The target was a cupin type-2 domain-containing protein.

Target sequence: MEQESANFQFENGIEWEDLGGGVRRQIMGYNDDIMMVKVRFETGGVGAPHTHPHSQVTYVASGIFKFTTDGETQIVRAGDGVYMKPGVLHGCECLEAGVVIDTFTPLRKDFL

Starting minibinder sequence: MSEEERKELMREMLYKKARFLIRKGVRKDVYAQAEKIASQVDPEDRELVIRFFQESFYEVLDEYEEEQKKKKKKKR

Folding the sequences together gives this model.
Amino acid sequence: MEQESANFQFENGIEWEDLGGGVRRQIMGYNDDIMMVKVRFETGGVGAPHTHPHSQVTYVASGIFKFTTDGETQIVRAGDGVYMKPGVLHGCECLEAGVVIDTFTPLRKDFL
Amino acid sequence: MSEEERKELMREMLYKKARFLIRKGVRKDVYAQAEKIASQVDPEDRELVIRFFQESFYEVLDEYEEEQKKKKKKKR
């Protein structure tokens, strides 16, 4: 059986998963090939550094973040994007509370 | 990025995470916090993340407690 979400994801109908450290997550749609998640950060919250084999793009929907990927660190804010190539070490620090949208290919099966 | 650089980045970010938690009032149950953080990373990194976070947590906690002692002395 392939993994697949419903066609529509309504924020108010989905519980936030508390990841600790001022970070929460909602899964916003997926199948075996792609997954989008929404991640909410409190000011000072830290996305723990990690690697994964997935390609990832991240869109900053609100707030200000200090993102590190592949040894490069930049300040990103609403409207900005970040690309994480497969296997790259990345993490972030939330400088002003906000939301990022992460999209992965293939799906982050470990989130299910 | 070299493995040494990777570990230094992980340690730095876990130190910042520990500082955030301690300043927000989370100053106990360090292992439970480390496990929660490690659940967010790939399995091959979990042991390193737990170790680095616990080390950072106690270091930051010591610093925090020293700051509080200095603040109490200054109020006199």
């Amino acid at each position: 059986m392939e993994q697949e979400s419903a066609n529509f994801q309504f924020e108010n109908g989905i519980e936030w998963e508390d990841l600790g450290g001022g970070v929460r997550r909602q899964i916003m749609g997926y199948n075996d090939d792609i997954m989008m998640v929404k991640v909410r950060f409190e000011t000072g919250g830290v996305g723990a550094p990690h690697t994964h084999p997935h390609s990832q793009v991240t869109y900053v929907a609100s707030g200000i973040f200090k993102f590190t990927t592949d040894g490069e660190t930049q300040i990103v804010r609403a409207g900005d994007g970040v690309y994480m190539k497969p296997g790259v070490l990345h993490g972030c620090e939330c400088l002003e509370a906000g939301v990022v949208i992460d999209t992965f290919t293939p799906l982050r099966k470990d989130f299910l | 990025m070299s493995e040494e650089e990777r570990k230094e980045l992980m340690r730095e970010m876990l130190y910042k995470k520990a500082r955030f938690l301690i300043r927000k009032g989370v100053r106990k149950d360090v292992y439970a916090q480390a496990e929660k953080i490690a659940s967010q990373v790939d399995p091959e990194d979990r042991e390193l993340v737990i170790r680095f976070f616990q080390e950072s947590f106690y270091e930051v906690l010591d610093e925090y407690e020293e700051e509080q002692k200095k603040k109490k002395k200054k109020k006199r």

All structures and binding effects here were computed, so experiments might show something different.

The first trial, K17A/D42E, came out ahead of the starting design in the prediction and became the incumbent, the best design so far. The start could not be placed reliably on the target. Now Ala17, in the binder's first helix, rested against target Val46, while loop residue Glu42 touched target His52, despite the like charge of target Asp110 nearby. Neither mutation could be credited separately.

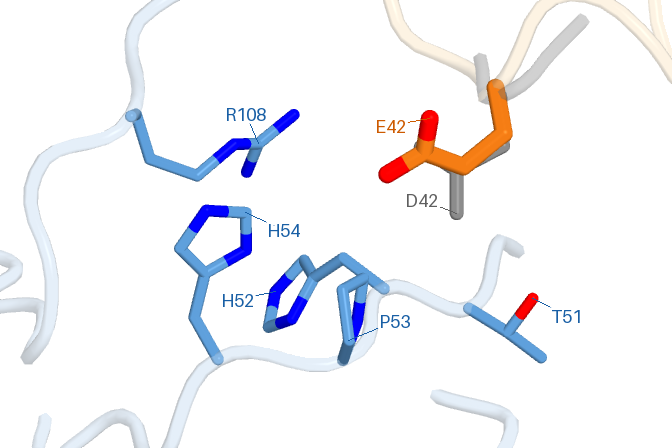
D42E near target Thr51, His52 and Arg108, with the old side chain gray, the new one orange and target residues blue. Throughout, dashed lines are the polar contacts of just the one model drawn; a bond that most other predictions lack is treated as absent in the text.

With M13E/E42N, predicted binding was greatly reduced. Met13, in the first helix, had lain against target Val46, Pro49 and Cys92, and the variant had no dependable placement. A charge on that nonpolar patch was probably costly, although replacing Glu42 may also have mattered.

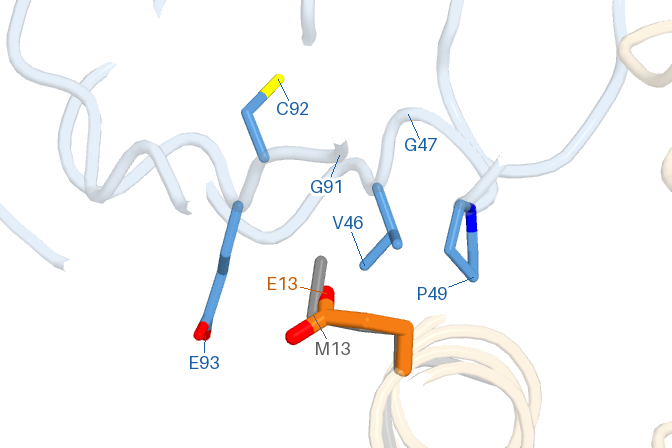
M13E among target Val46, Pro49 and Cys92.

R6K was predicted to be tolerated, with no clear gain, so the incumbent stayed. Arginine and lysine both leaned on target Leu89 from the first helix, plausibly through the hydrocarbon stretch that each carries before its charged tip.

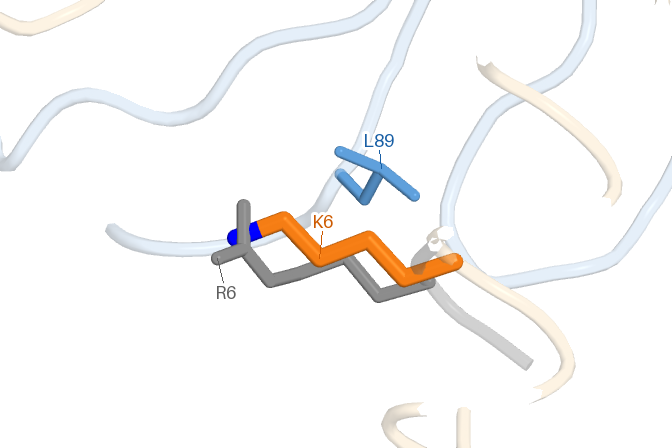
R6K beside target Leu89.

F20E/L21A came out behind in the prediction. In the first helix, Phe20 had covered target Gly21, Gly22 and the stretch from Glu42 to Gly45, whereas Leu21 had made no consistent contact. Glycines leave the backbone accessible to a flat ring, and glutamate may have been a poor substitute there, though the variant's position was too uncertain to confirm this.

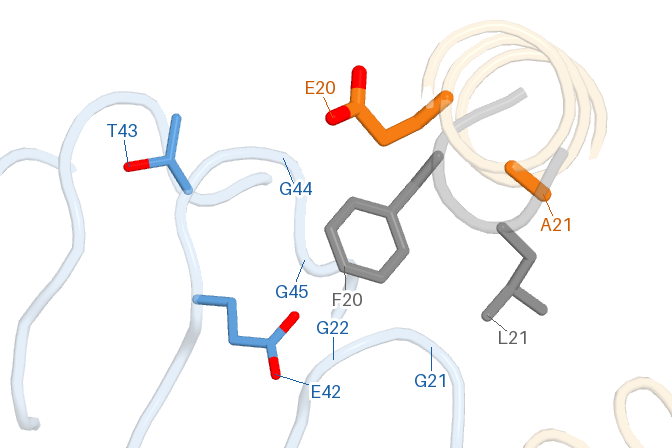
F20E/L21A with target Gly21, Gly22 and Glu42 through Gly45.

F20L/L21F was also predicted to diminish binding, and it yielded no convincing complex. Both positions remained hydrophobic, which suggested that a ring one residue along could not stand in for Phe20 on the target's glycine-rich surface.

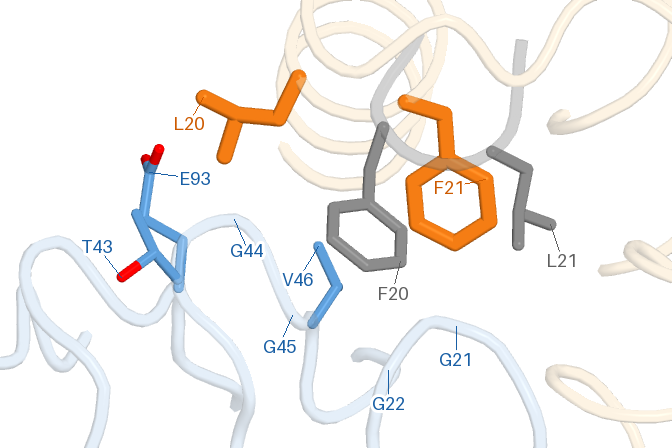
F20L/L21F near target Gly21, Gly22, Gly45 and Val46.

A17L left predicted binding essentially unchanged and was not kept. Leucine still touched target Val46 and also reached target Gly21. Elsewhere contacts were traded: binder Leu14 gained target Pro49, for example, while binder Met13 lost target Val46. The larger side chain seemed to fit without net benefit.

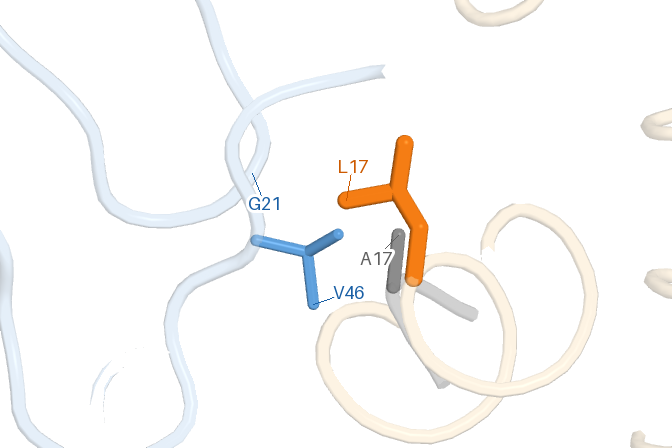
A17L alongside target Gly21 and Val46.

The pair F20L/E44I was predicted to be damaging, and the binder's placement became uncertain. Glu44, in the third helix, had lacked any regular target partner, so the loss of the Phe20 ring was the likelier cause.

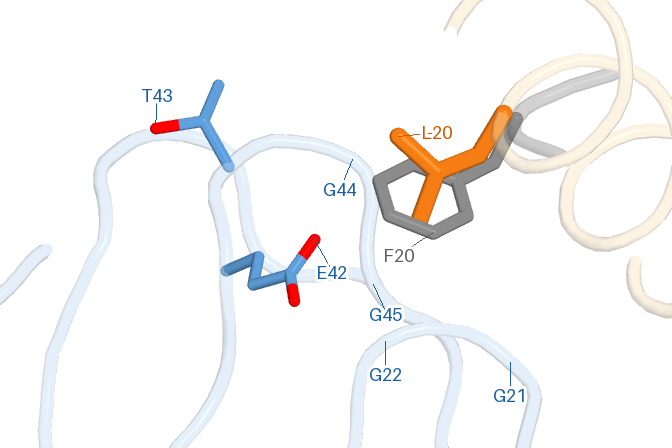
F20L with target Gly21, Gly22, Gly44 and Gly45.

A17K/S39N fell behind the incumbent in the prediction, with no well-defined complex. Ser39, in the second helix, had only grazed target Leu19. The return of a long, charged lysine where Ala17 had met target Val46 was more suspect, particularly since nonpolar leucine had been tolerated there.

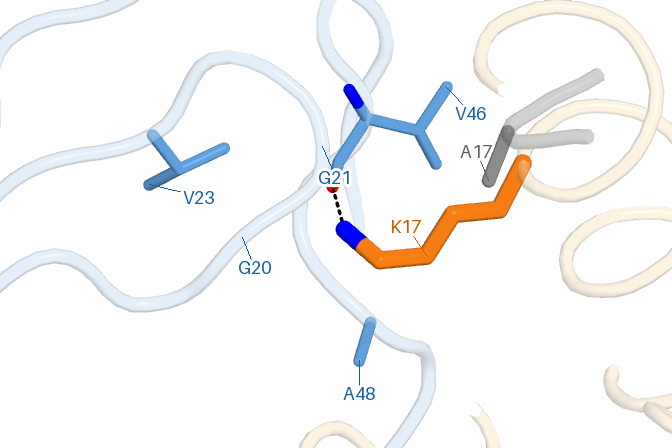
A17K near target Gly21, Val23 and Val46.

Predicted binding was reduced by F20T/E44S, and the variant could not be positioned with confidence. Small, polar threonine probably could not cover the target backbone as Phe20 had, although the accompanying third-helix mutation prevented a clean attribution.

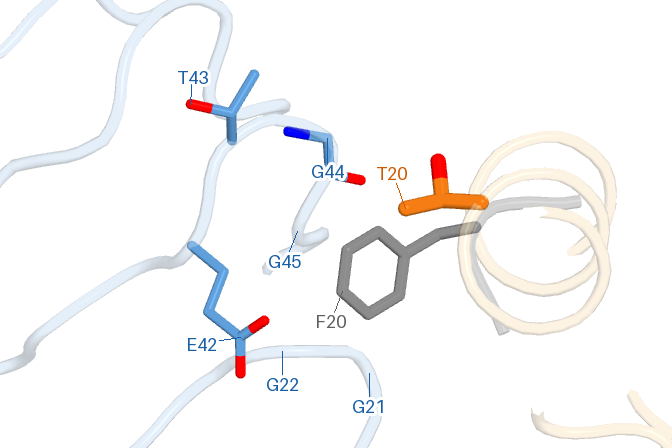
F20T, overlaid on the earlier design's pose, with target Gly21, Gly22 and Glu42 through Gly45.

F20A/K36R came out far behind in the prediction and had no reliable binding arrangement. Alanine removed the ring at position 20. Meanwhile Lys36, in the second helix, had formed a salt bridge with target Asp18 and touched target Gly20. Since arginine preserved that positive charge, the missing ring seemed the greater loss.

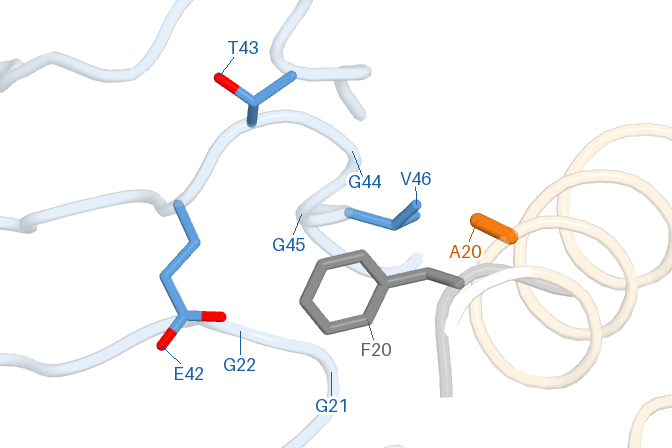
F20A beside target Gly21, Gly22, Gly44 and Gly45.

M13Y was predicted to boost binding and gave the new incumbent. Tyrosine kept methionine's contacts with target Val46, Pro49 and Cys92, reached target Gly91, and formed a hydrogen bond with target Thr68. The site appeared to suit a side chain with a nonpolar body and an uncharged polar tip.

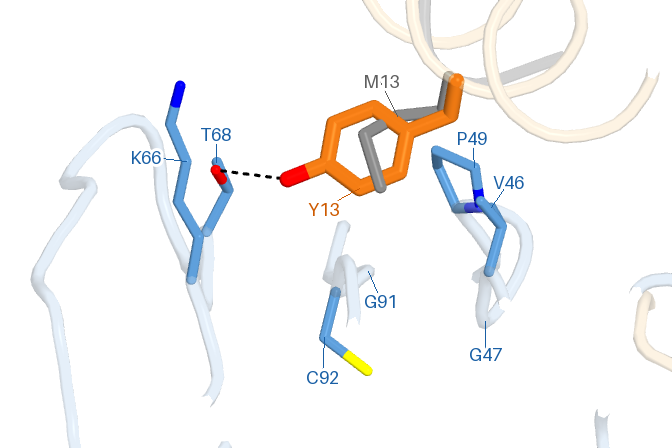
M13Y among target Val46, Pro49, Thr68, Gly91 and Cys92.

F20P/E42H was predicted to be severely damaging, leaving no trustworthy placement. Proline removed the ring from the target's glycines and, lacking a backbone amide hydrogen, may have distorted the first helix. Replacing Glu42, which had touched target His52, could have added to the cost.

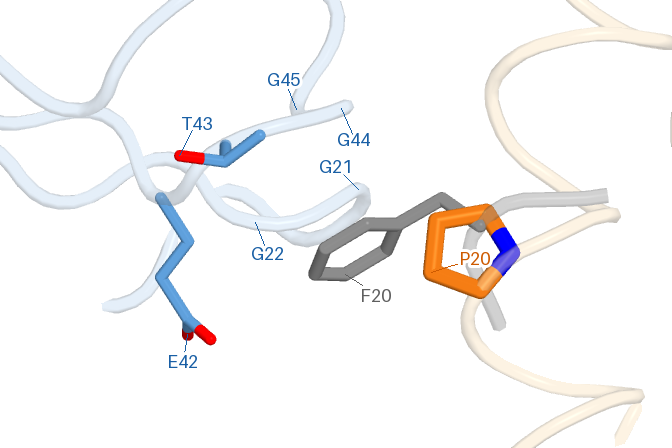
F20P, overlaid on the earlier design's pose, near target Gly21, Gly22, Gly44 and Gly45.

K36F/E42D sharply reduced predicted binding, and the complex was again poorly defined. Phenylalanine could not reproduce the salt bridge from Lys36 to target Asp18, while the shorter aspartate may have fallen short of target His52. Either mutation, or both, could have been responsible.

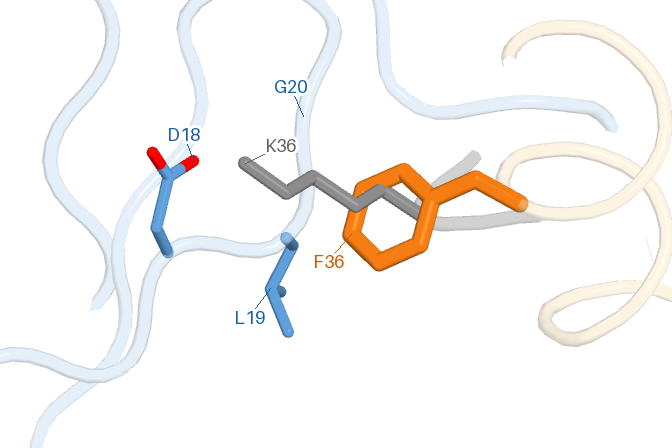
K36F next to target Asp18, Leu19 and Gly20.

L9I/K16R, both in the first helix, was predicted to be advantageous, and the pair was carried forward. Ile9 retained leucine's contacts with target Pro49, Thr68 and Leu89. Arg16 remained near the like-charged target Lys66 and against target Glu93, though without lysine's salt bridge. Binder Tyr13 gained a hydrogen bond to the backbone of target Lys66 and closer contact with target Thr68, and binder Met1 reached target Asp70. The benefit may have come from these neighboring adjustments, but could not be assigned to either mutation.

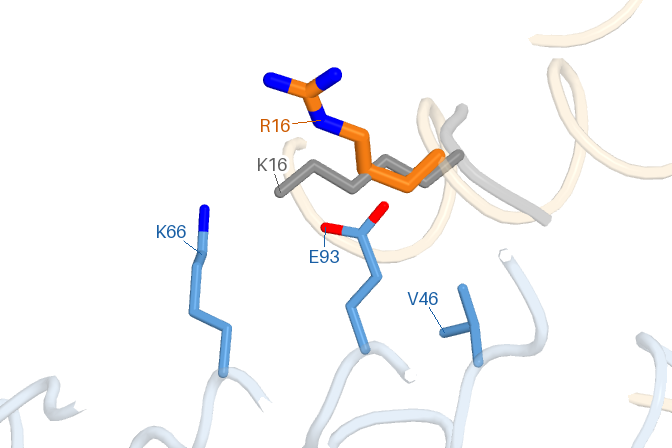
K16R with target Val46, Lys66 and Glu93.

The single mutation F20I came out far behind in the prediction, and the binder lost its clear placement. This isolated position 20: even another hydrophobic residue could not replace phenylalanine. Branched isoleucine presumably lacked the broad, flat face that suited the target's glycine-rich strands.

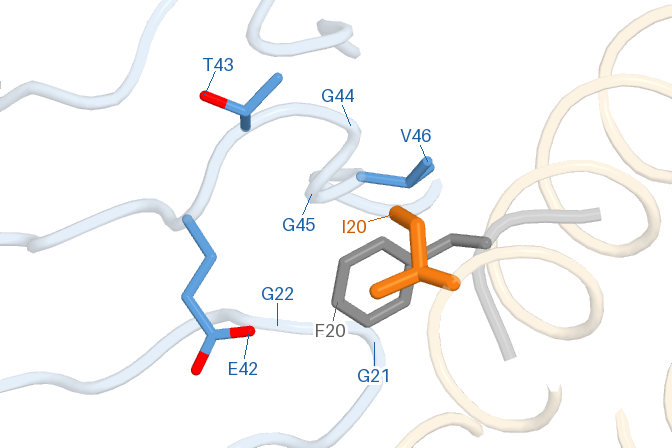
F20I beside target Gly21, Gly22 and Glu42 through Val46.

With D45N, predicted binding was improved, and the variant became the incumbent. Neither residue at this third-helix position consistently touched the target. However, binder Glu42 gained contact with target His50, formed hydrogen bonds to the backbone and side chain of target Thr51, and no longer sat close to target Asp110. Removing a nearby negative charge may have let the loop settle differently.

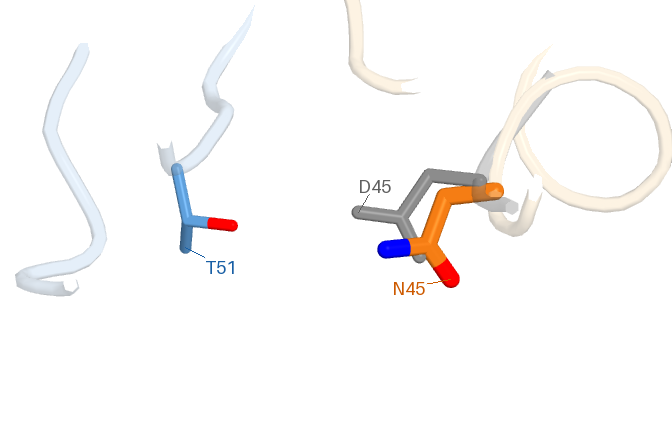
D45N shown with target Thr51.

V41A was predicted to diminish binding greatly. Val41, in the same loop, had pressed against target His50, which alanine only brushed. Binder Ile37 also lost target Gly21, and binder Gln40 lost both its contact with target Leu19 and its hydrogen bond to the backbone of target Gly20. Valine's bulk apparently helped seat the adjoining second helix.

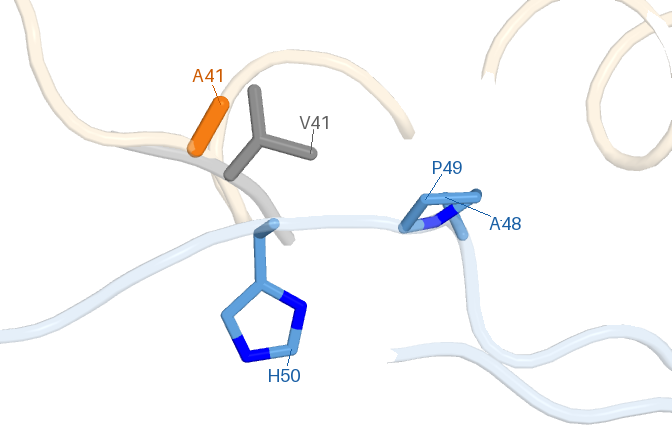
V41A near target Ala48, Pro49 and His50.

R6K/L21Y came out ahead in the prediction, and both mutations were kept. Where Leu21 had found no consistent partner, Tyr21 lay against target Gly21 and hydrogen-bonded to its backbone. Lys6 preserved the contact with target Leu89, which binder Met10 now also touched. Because R6K alone had been neutral in an earlier incumbent, tyrosine was the likelier source of the gain.

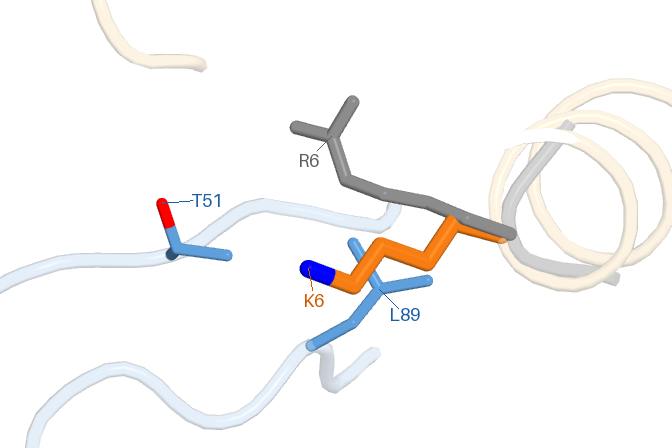
R6K with target Thr51 and Leu89.

That design was the best overall. It carried R6K/L9I/M13Y/K16R/K17A/L21Y/D42E/D45N, had a confidently modelled interface, and came out far ahead of the start in the prediction.

Final sequence: MSEEEKKEIMREYLYRAARFYIRKGVRKDVYAQAEKIASQVEPENRELVIRFFQESFYEVLDEYEEEQKKKKKKKR

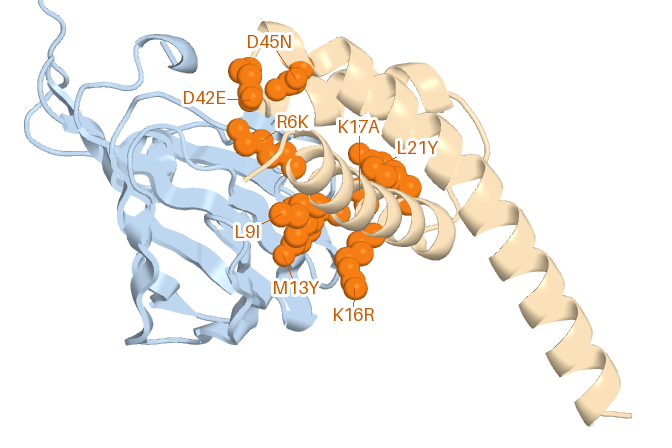
The whole final complex, with the target pale blue, the binder pale orange and side chains that differ from the start as orange spheres.

Against this target, the predictions favored a first helix presenting aromatic side chains: Phe20 across the glycine-rich strands, Tyr13 on the nonpolar patch around target Val46 and Pro49 with hydrogen bonds at its edge, and probably Tyr21 reaching the backbone of target Gly21. Position 17 accepted nonpolar alanine or leucine, and position 6 either arginine or lysine. In the final model, hydrophobic Ile9 and Met10 met target Leu89, while Arg16 and Lys24 formed salt bridges with target Glu93 and Glu42, respectively.

Beyond that helix, the favored design had Lys36 beside target Asp18, Gln40 hydrogen-bonding to the target backbone, the nonpolar bulk of Val41 against target His50, and Glu42 hydrogen-bonding to target Thr51, apparently helped by neutral Asn45. The predictions most clearly disfavored replacing the Phe20 ring or shrinking Val41. With less certainty, because those mutations came in pairs, they also argued against a charge at position 13 or 17, losing the positive charge at 36, and replacing the binder's Glu42.